Antibody variants against an Enterococcus faecalis Cro/CI regulator

The starting design is a 223-residue antibody Fv that sits across helices and adjoining loops of its target, a Cro/CI family transcriptional regulator from Enterococcus faecalis. All structures and outcomes here are computed predictions, untested by experiment.

Target sequence: MESRLLFLRIKNNYTQSFVSNYIHCSQSAYSRYESGATMVPVDILVKLSLLYSTSVDYILCLTDNPECYTKLNCITISNRK

Starting design: VH: QVQLQESGPGLVKPSETLSLTCTVSGFSVSNTMWHWVRQAPGKGLEWLGVILDDESQKYNTPFTSRLTISVDTSKNQFSLKLSSVTAADTAVYYCARLRNTKLLHWGQGTLVTVSS VL: EIVLTQSPDFQSVTPKEKVTITCRASQSVEETLHWYQQKPDQSPKLLIKHASTLESGIPSRFSGSGSGTDFTLTINSLEAEDAATYYCQQGDNLPLTFGQGTKLEIK

Here is the predicted structure of the unmutated complex.
Amino acid sequence: MESRLLFLRIKNNYTQSFVSNYIHCSQSAYSRYESGATMVPVDILVKLSLLYSTSVDYILCLTDNPECYTKLNCITISNRK
Amino acid sequence: QVQLQESGPGLVKPSETLSLTCTVSGFSVSNTMWHWVRQAPGKGLEWLGVILDDESQKYNTPFTSRLTISVDTSKNQFSLKLSSVTAADTAVYYCARLRNTKLLHWGQGTLVTVSS
Amino acid sequence: EIVLTQSPDFQSVTPKEKVTITCRASQSVEETLHWYQQKPDQSPKLLIKHASTLESGIPSRFSGSGSGTDFTLTINSLEAEDAATYYCQQGDNLPLTFGQGTKLEIK
């Protein structure tokens, strides 16, 4: 599966060590996620979306829109009408 | 299937600007990172730079002042300009697409000779 | 910048022999080390990804090993079509860098 993980890390001037510490995994594990050697667990994708302030869809190249889709105002949606 | 094809002049005079275009087929040019790599005759591969999907660029250090990479979404192309060329810039130039840290898709390469 | 140093630069090899090419990185690249084959007048072709995983369609006589800084490409029972130049490439950080290349010729 194609991902933007290398791009996002380089754009933010992060090391692999920094990112792996943020998501609480070994640097070796993160390196395998970034290169595509290993599938990224869903909980780690969510943590990475928070780190980079973007969507999981953008990370996985499913959209070219980098904007974060936070669930702001979910209470407002449910209270319509 | 992604296909990449370099085009441009094969001969450039010293001190002028080398200009190449890569035409992308089977994939949108705006959706990923595009790279230029070159290879001087009888020498190894040298990474030149990348343009990112937000059109920001990262260049290899020796080329920072001379290299420009750009995208033309209307033609589904990306381009390289290398200014102030010398004979040392004679090389085969490749365009390439990076997929998860690997240069998986390469153009066929085009030779550019810098000579009077 | 991460410098990759290959050894040897050149090797002339008899068919059916085992060939070993090494790549040493100036700092750890974990397993983000890839190997390419380039035949004369052709673009490089990916052989081995992630240090040890064969790319689809690559014959099983090719194998890779290593992690961190020391990597090896092995060709078991060399064939005539394996005459080419081989490059390692790291994808750990920009700038992307390549080894200087190892040229194999068949005796």
């Amino acid at each position: 599966m194609e991902s933007r993980l290398l791009f996002l890390r380089i754009k933010n001037n992060y090391t692999q060590s920094f990112v792996s510490n943020y998501i609480h995994c070994s640097q070796s594990a993160y390196s395998r996620y970034e290169s595509g050697a290993t599938m990224v667990p869903v909980d780690i994708l969510v943590k990475l979306s928070l780190l980079y302030s973007t969507s999981v869809d953008y990370i996985l190249c499913l959209t070219d829109n980098p904007e974060c889709y936070t669930k702001l105002n979910c209470i407002t949606i449910s209270n319509r009408k | 299937q992604v296909q990449l094809q370099e085009s441009g002049p094969g001969l450039v005079k010293p001190s002028e600007t080398l200009s190449l275009t890569c035409t992308v087929s089977g994939f949108s040019v705006s959706n990923t990172m595009w790279h230029w790599v070159r290879q001087a005759p009888g020498k190894g591969l040298e990474w030149l730079g990348v343009i990112l999907d937000d059109e920001s660029q990262k260049y290899n250090t020796p080329f920072t002042s001379r290299l420009t990479i750009s995208v033309d979404t209307s033609k589904n192309q990306f381009s390289l300009k290398l200014s102030s060329v010398t004979a040392a810039d004679t090389a085969v130039y490749y365009c390439a697409r990076l997929r998860n840290t690997k240069l998986l898709h390469w153009g066929q390469g085009t030779l550019v000779t810098v000579s009077s | 910048e991460i410098v990759l140093t290959q050894s040897p630069d050149f090797q002339s090899v008899t068919p059916k022999e085992k060939v070993t090419i090494t790549c040493r990185a100036s700092q750890s690249v974990e397993e983000t080390l890839h190997w390419y084959q380039q035949k004369p007048d052709q673009s490089p072709k990916l052989l081995i990804k992630h240090a040890s995983t064969l790319e689809s369609g690559i014959p099983s006589r090719f194998s890779g090993s290593g992690s961190g800084t020391d990597f090896t490409l092995t060709i078991n029972s060399l064939e005539a079509e394996d005459a080419a130049t081989y490059y390692c490439q790291q994808g750990d950080n920009l700038p992307l860098t390549f080894g200087q290349g190892t040229k194999l010729e068949i005796k």

Binder residues carry H: or L: for the heavy or light chain and are numbered sequentially along each. Unprefixed residues belong to the target.

At the start, H:Met33 and H:Leu52 rest against Phe7, while H:Asp53 and H:Asp54 form salt bridges with Arg4 and Lys11. CDR-H3 reaches Glu2, Leu6 and Ser35. The light chain lies along Gln27 to Ala37 and also meets Arg9, Ile10 and Gln16. Each variant is compared with its parent, the best design so far.

1. Q: Does H:Asn100His reduce affinity for the target?

A: Yes, predicted affinity decreases. In CDR-H3, the asparagine hydrogen-bonds to the backbone of Met1 and Ser3 and lies against Ser35. A bulkier ring may fit this polar spot poorly, though the variant cannot be placed reliably enough to tell. The parent stays.

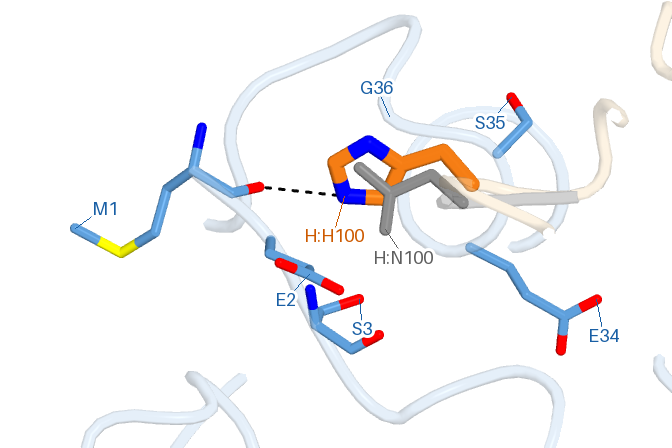
H:Asn100His, with the old side chain gray, the new one orange, and target residues including Met1, Ser3 and Ser35 blue. Throughout, dashed lines are the polar contacts of just the one model drawn; the text follows the consensus of the predictions, so the two can differ.

2. Q: Do L:Val29Thr, L:Thr32Ser and L:Leu94Trp together help or hurt?

A: Neither, by prediction. In CDR-L1, L:29 only grazes Ser31 either way, and L:Ser32 lacks threonine's hydrogen bond to Ser31. In CDR-L3, tryptophan meets Ile10 as leucine does. Opposing effects could be cancelling, and none of these mutations is kept.

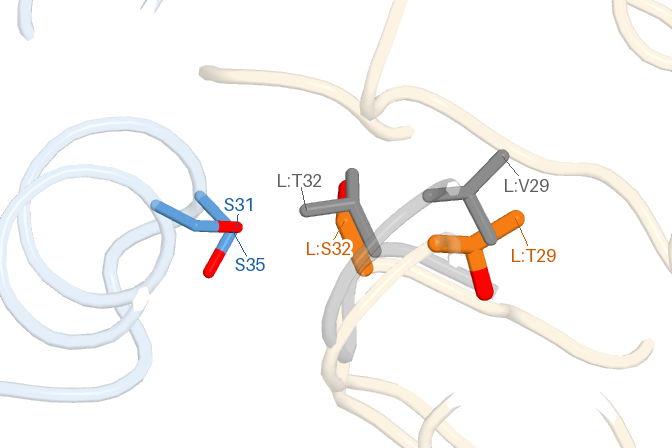
L:Thr32Ser and L:Val29Thr near Ser31 and Ser35.

3. Q: Put plainly, does H:Asp53Gly help or harm binding?

A: It helps predicted binding greatly. This CDR-H2 aspartate pairs with Arg4, touches Phe7 and hydrogen-bonds to Tyr58, whereas glycine merely brushes Asp64. Its neighbours adjust: H:Asp54 now bonds to Tyr58 and H:Ser56 meets Phe7, although H:Met33 leaves Phe7 and H:Lys102 loses its bond to the Ser35 backbone. Removing the side chain plausibly lets the loop settle better. This variant becomes the parent.

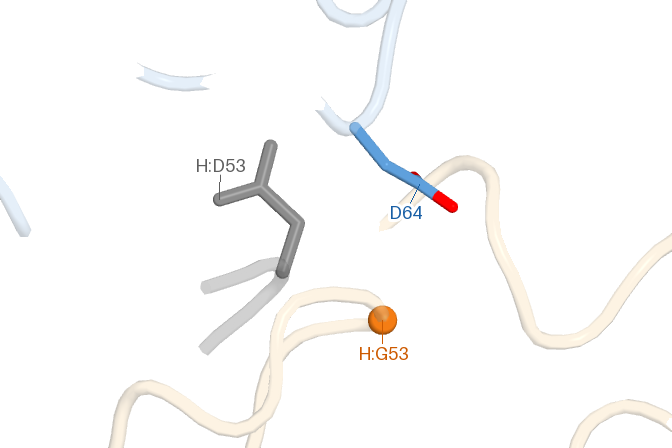
H:Asp53Gly near Asp64, with the old binder laid onto the new pose.

4. Q: Does H:Ser56Lys reduce affinity?

A: Yes, modelled affinity falls. The CDR-H2 serine rests on Phe7, but lysine finds no lasting partner. Among other shifts, H:Asp54 trades its Tyr58 bond for a salt bridge with Lys11, and H:Thr32 loses its bond to Glu2. A positive charge may be unwelcome so near Lys11. Serine stays.

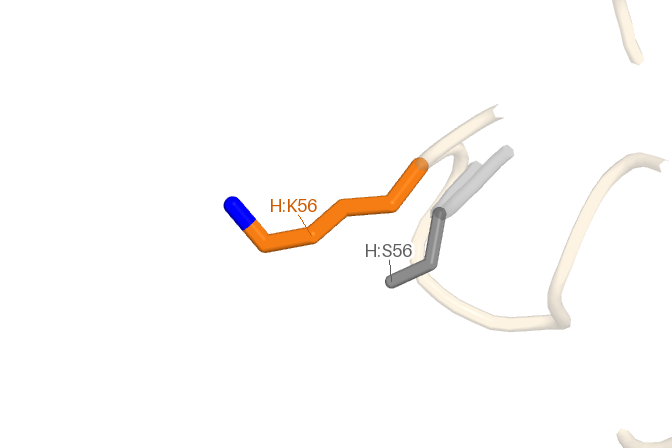
H:Ser56Lys, with no target residue close enough to draw.

5. Q: Does H:Gly53Asn help or hurt?

A: It hurts predicted binding badly. Glycine sits lightly by Asp64, and the asparagine variant has no dependable pose. Since aspartate and its neutral counterpart both fare far worse than glycine, space or backbone flexibility probably matters more here than charge. Glycine stays.

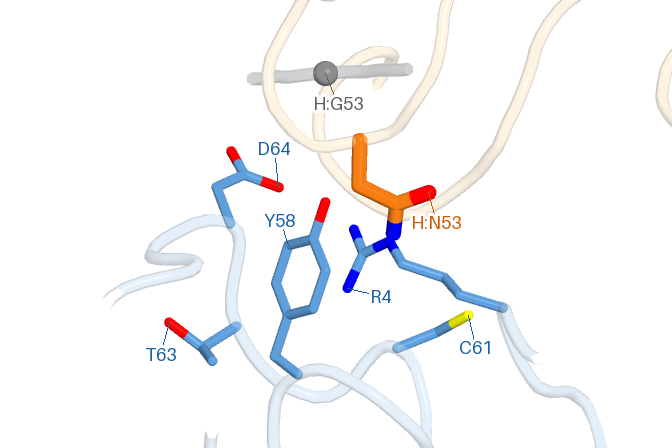
H:Gly53Asn laid onto the parent's pose, near Arg4, Tyr58 and Asp64.

6. Q: In plain terms, does L:Glu30Asn help or harm binding?

A: It is predicted to help. The CDR-L1 glutamate hydrogen-bonds to Ser28 and leans on Ser31. Asparagine still leans there but bonds to Gln16, Gln27 and Ser31, while L:Glu31 gains a salt bridge with Arg32. A short amide that both donates and accepts hydrogen bonds seems to suit this polar patch. The mutation is carried forward.

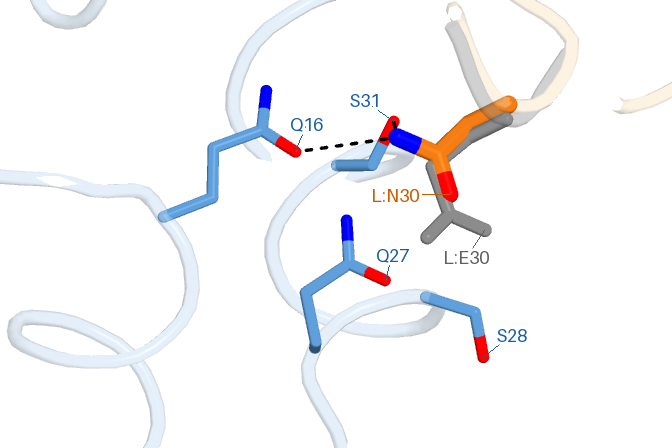
L:Glu30Asn among Gln16, Gln27, Ser28 and Ser31.

7. Q: Does H:Lys58Phe reduce affinity?

A: No, computed affinity seems steady. The CDR-H2 lysine skims Phe7 and Ile10, while phenylalanine packs against both and Lys11. H:Asn31 also gains contacts with Thr63 and Asp64. Losses may offset this: H:Ser56 leaves Phe7, and the bonds from H:Asn100 to Ser3 and L:Thr32 to Ser31 disappear. The parent stays.

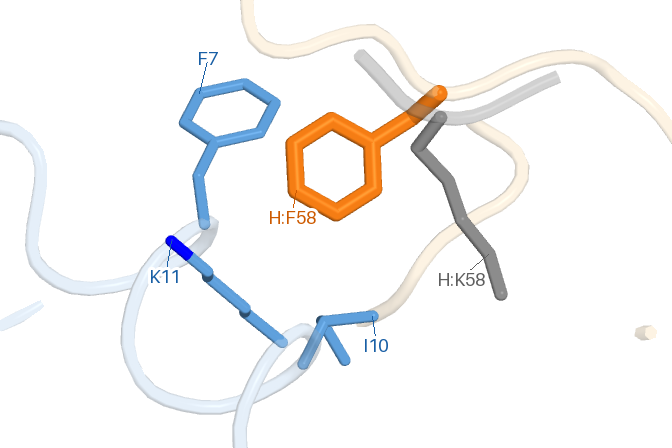
H:Lys58Phe beside Phe7, Ile10 and Lys11.

8. Q: Do H:Val50Asn, H:Arg97Gln and L:Leu94Tyr together help or hurt?

A: They hurt modelled binding severely. In the parent, H:Val50 touches Phe7, H:Arg97 pairs with Glu2, and L:Leu94 covers Leu6 and Ile10. No trustworthy pose emerges for the variant. Added polarity at the hydrophobic patch or the lost charge could be responsible, but their effects cannot be separated. All are dropped.

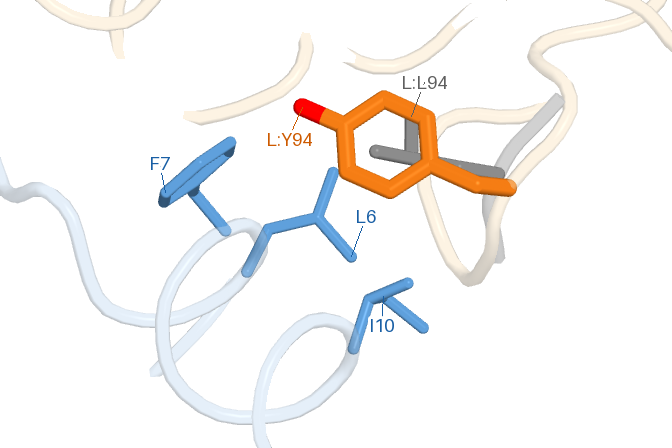
L:Leu94Tyr laid onto the parent's pose, near Leu6, Phe7 and Ile10.

9. Q: Put simply, do H:Lys58Ile, L:His50Thr and L:Leu96Gln help or harm binding?

A: They are predicted to harm it. H:Ile58 meets Phe7 and Ile10 more fully than lysine does, and L:96 scarcely reaches Leu6 either way. In CDR-L2, histidine spans Ser35 and Ala37, but the smaller threonine reaches only Ala37. That loss may contribute, though no mutation is isolated. The parent stays.

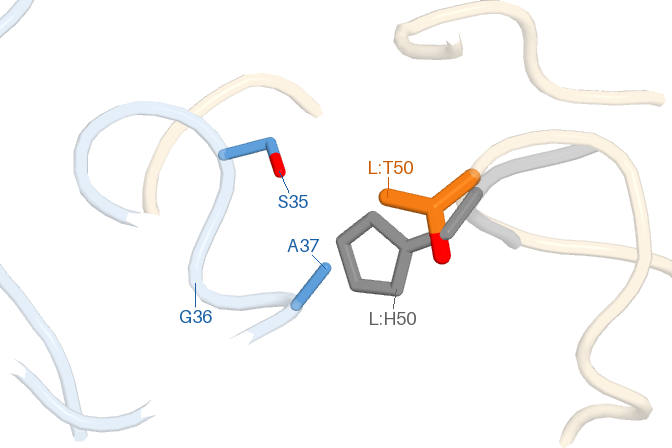
L:His50Thr beside Ser35, Gly36 and Ala37.

10. Q: Does H:Glu55Gly reduce affinity?

A: No, predicted affinity holds about level. Neither residue makes a stable target contact from this CDR-H2 position. H:Asn31 picks up Thr63 and Asp64 without evident benefit. Glutamate stays.

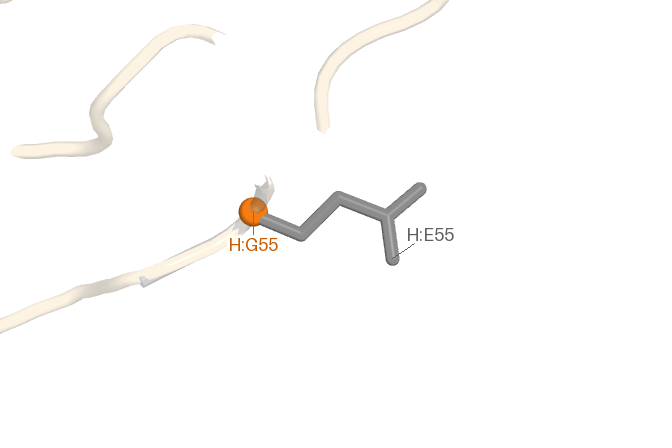
H:Glu55Gly, with no target residue near enough to show.

11. Q: Do H:Asp54Ser, H:Arg97Thr and L:Asp92Leu together help or hurt?

A: They hurt, with a large predicted loss. H:Ser54 gives up aspartate's contacts with Tyr58 and Asp64, and H:Thr97 loses the Glu2 salt bridge. L:Leu92 keeps the backbone bond to Arg9 but rests against Gln16 instead of bonding to it. The heavy-chain losses are plausible causes, though neither is tested alone. The parent stays.

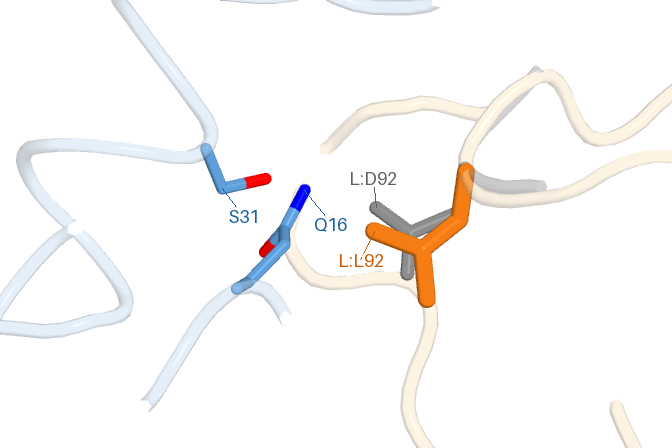
L:Asp92Leu near Gln16 and Ser31.

12. Q: Plainly, does L:Asp92Ala help or harm binding?

A: Neither, really, in the prediction. Alanine preserves this CDR-L3 backbone bond to Arg9 and removes a negative charge close to Glu34. However, both this position and L:Asn30 lose hydrogen bonds to Gln16, perhaps cancelling the relief from repulsion. The parent stays.

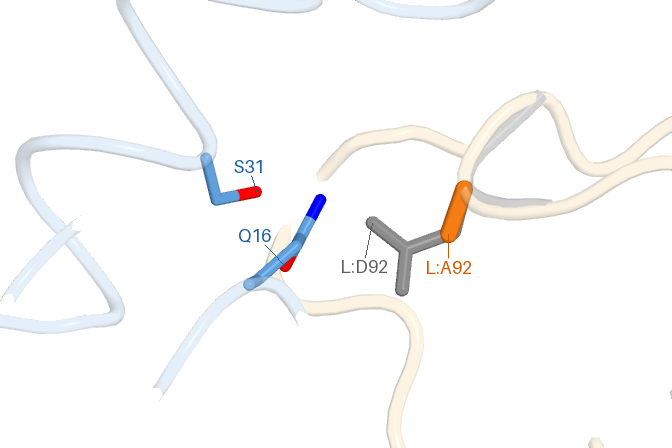
L:Asp92Ala near Gln16 and Ser31.

13. Q: Does L:Leu94Phe reduce affinity?

A: No, expected affinity is about the same. Phenylalanine keeps leucine's contacts with Leu6 and Ile10 and adds Phe7. Leucine may already cover this hydrophobic helix face adequately, and it stays.

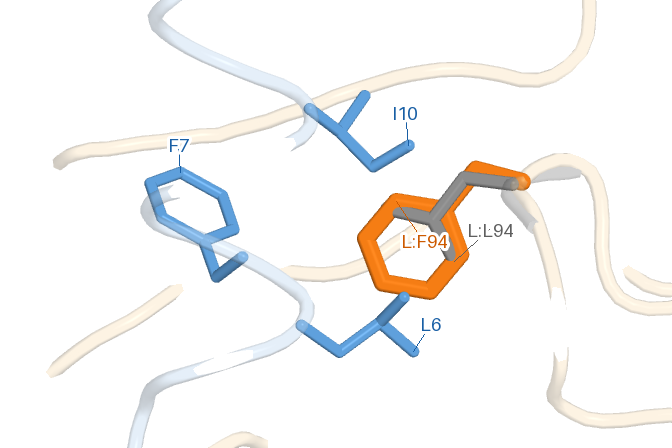
L:Leu94Phe beside Leu6, Phe7 and Ile10.

14. Q: Does H:Ser56Asp help or hurt?

A: Neither, as modelled. Aspartate exchanges serine's Phe7 contact for a salt bridge with Lys11. Meanwhile H:Val50 leaves Phe7, H:Leu52 leaves Arg4, and H:Asp54 loses its Tyr58 bond. The new charge pair may compensate in a way that lysine at this position cannot. Serine stays.

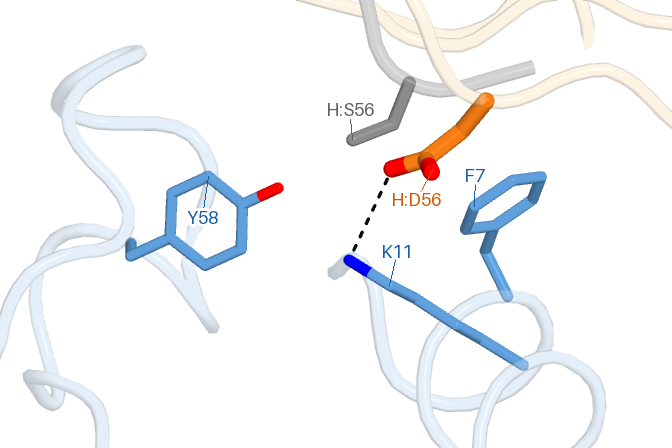
H:Ser56Asp with Phe7, Lys11 and Tyr58.

15. Q: Put plainly, do H:Lys58Phe, H:Leu98Ser and L:Asp92Ala help or harm binding?

A: They help predicted binding. H:Phe58 replaces lysine's glancing contacts with packing against Phe7, Ile10 and Lys11, and H:Asn31 engages Thr63 and Asp64. L:Ala92 keeps the Arg9 bond while shedding the Gln16 bond and the charge near Glu34. In CDR-H3, H:98 only grazes Glu2 before and after. H:Lys58Phe and L:Asp92Ala each change little alone, so the gain may come from H:Leu98Ser or from the combination; the contacts do not settle it. All three are kept.

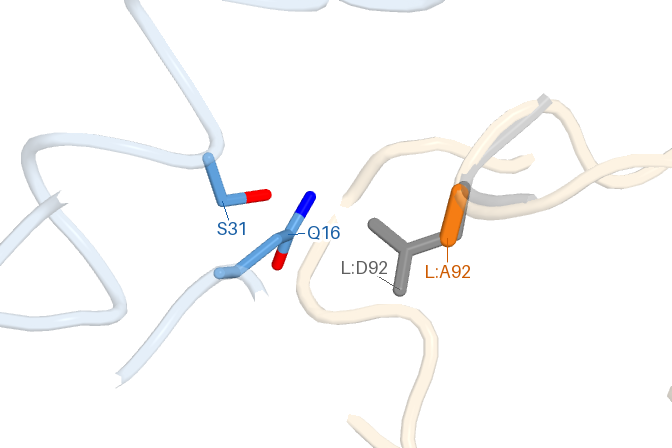
L:Asp92Ala in the combined variant, near Gln16 and Ser31.

Variant 15 is the best overall, carrying H:Asp53Gly, H:Lys58Phe, H:Leu98Ser, L:Glu30Asn and L:Asp92Ala. Its interface is confidently modelled, and it is predicted to bind far better than the start.

Final design: VH: QVQLQESGPGLVKPSETLSLTCTVSGFSVSNTMWHWVRQAPGKGLEWLGVILGDESQFYNTPFTSRLTISVDTSKNQFSLKLSSVTAADTAVYYCARSRNTKLLHWGQGTLVTVSS VL: EIVLTQSPDFQSVTPKEKVTITCRASQSVNETLHWYQQKPDQSPKLLIKHASTLESGIPSRFSGSGSGTDFTLTINSLEAEDAATYYCQQGANLPLTFGQGTKLEIK

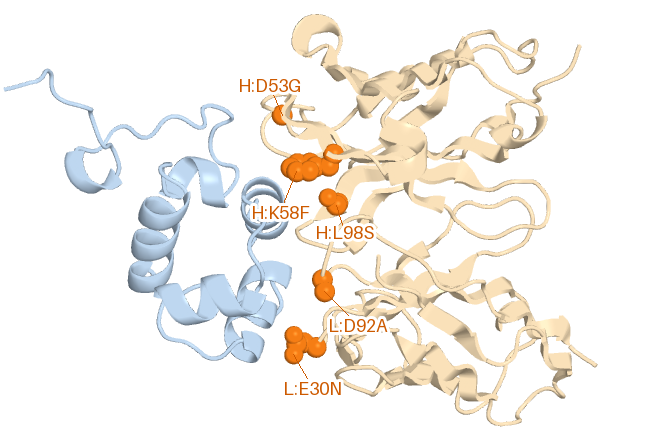
The final complex, with the target pale blue, the binder pale orange, and side chains that differ from the start as orange spheres.

Against this target, the predictions favor glycine at H:53 and asparagine at L:30, the two improvements traceable to single mutations. They favor hydrophobic cover over Leu6, Phe7 and Ile10, supplied by H:Met33, H:Val50, H:Leu52, H:Phe58 and L:Leu94, although adding an aromatic ring alone brings no clear gain. Around that patch, the favored design places H:Arg97 against Glu2, H:Asp54 against Tyr58, H:Asn100 by Ser3 and Ser35, L:Glu31 against Arg32, and L:His50 over Ser35 and Ala37. L:92 holds Arg9 through its backbone, so alanine suffices.

The predictions disfavor aspartate or asparagine at H:53, lysine at H:56 and histidine at H:100. With less certainty, because the mutations come in groups, they also argue against removing the positive charge at H:97 or making the hydrophobic cover more polar.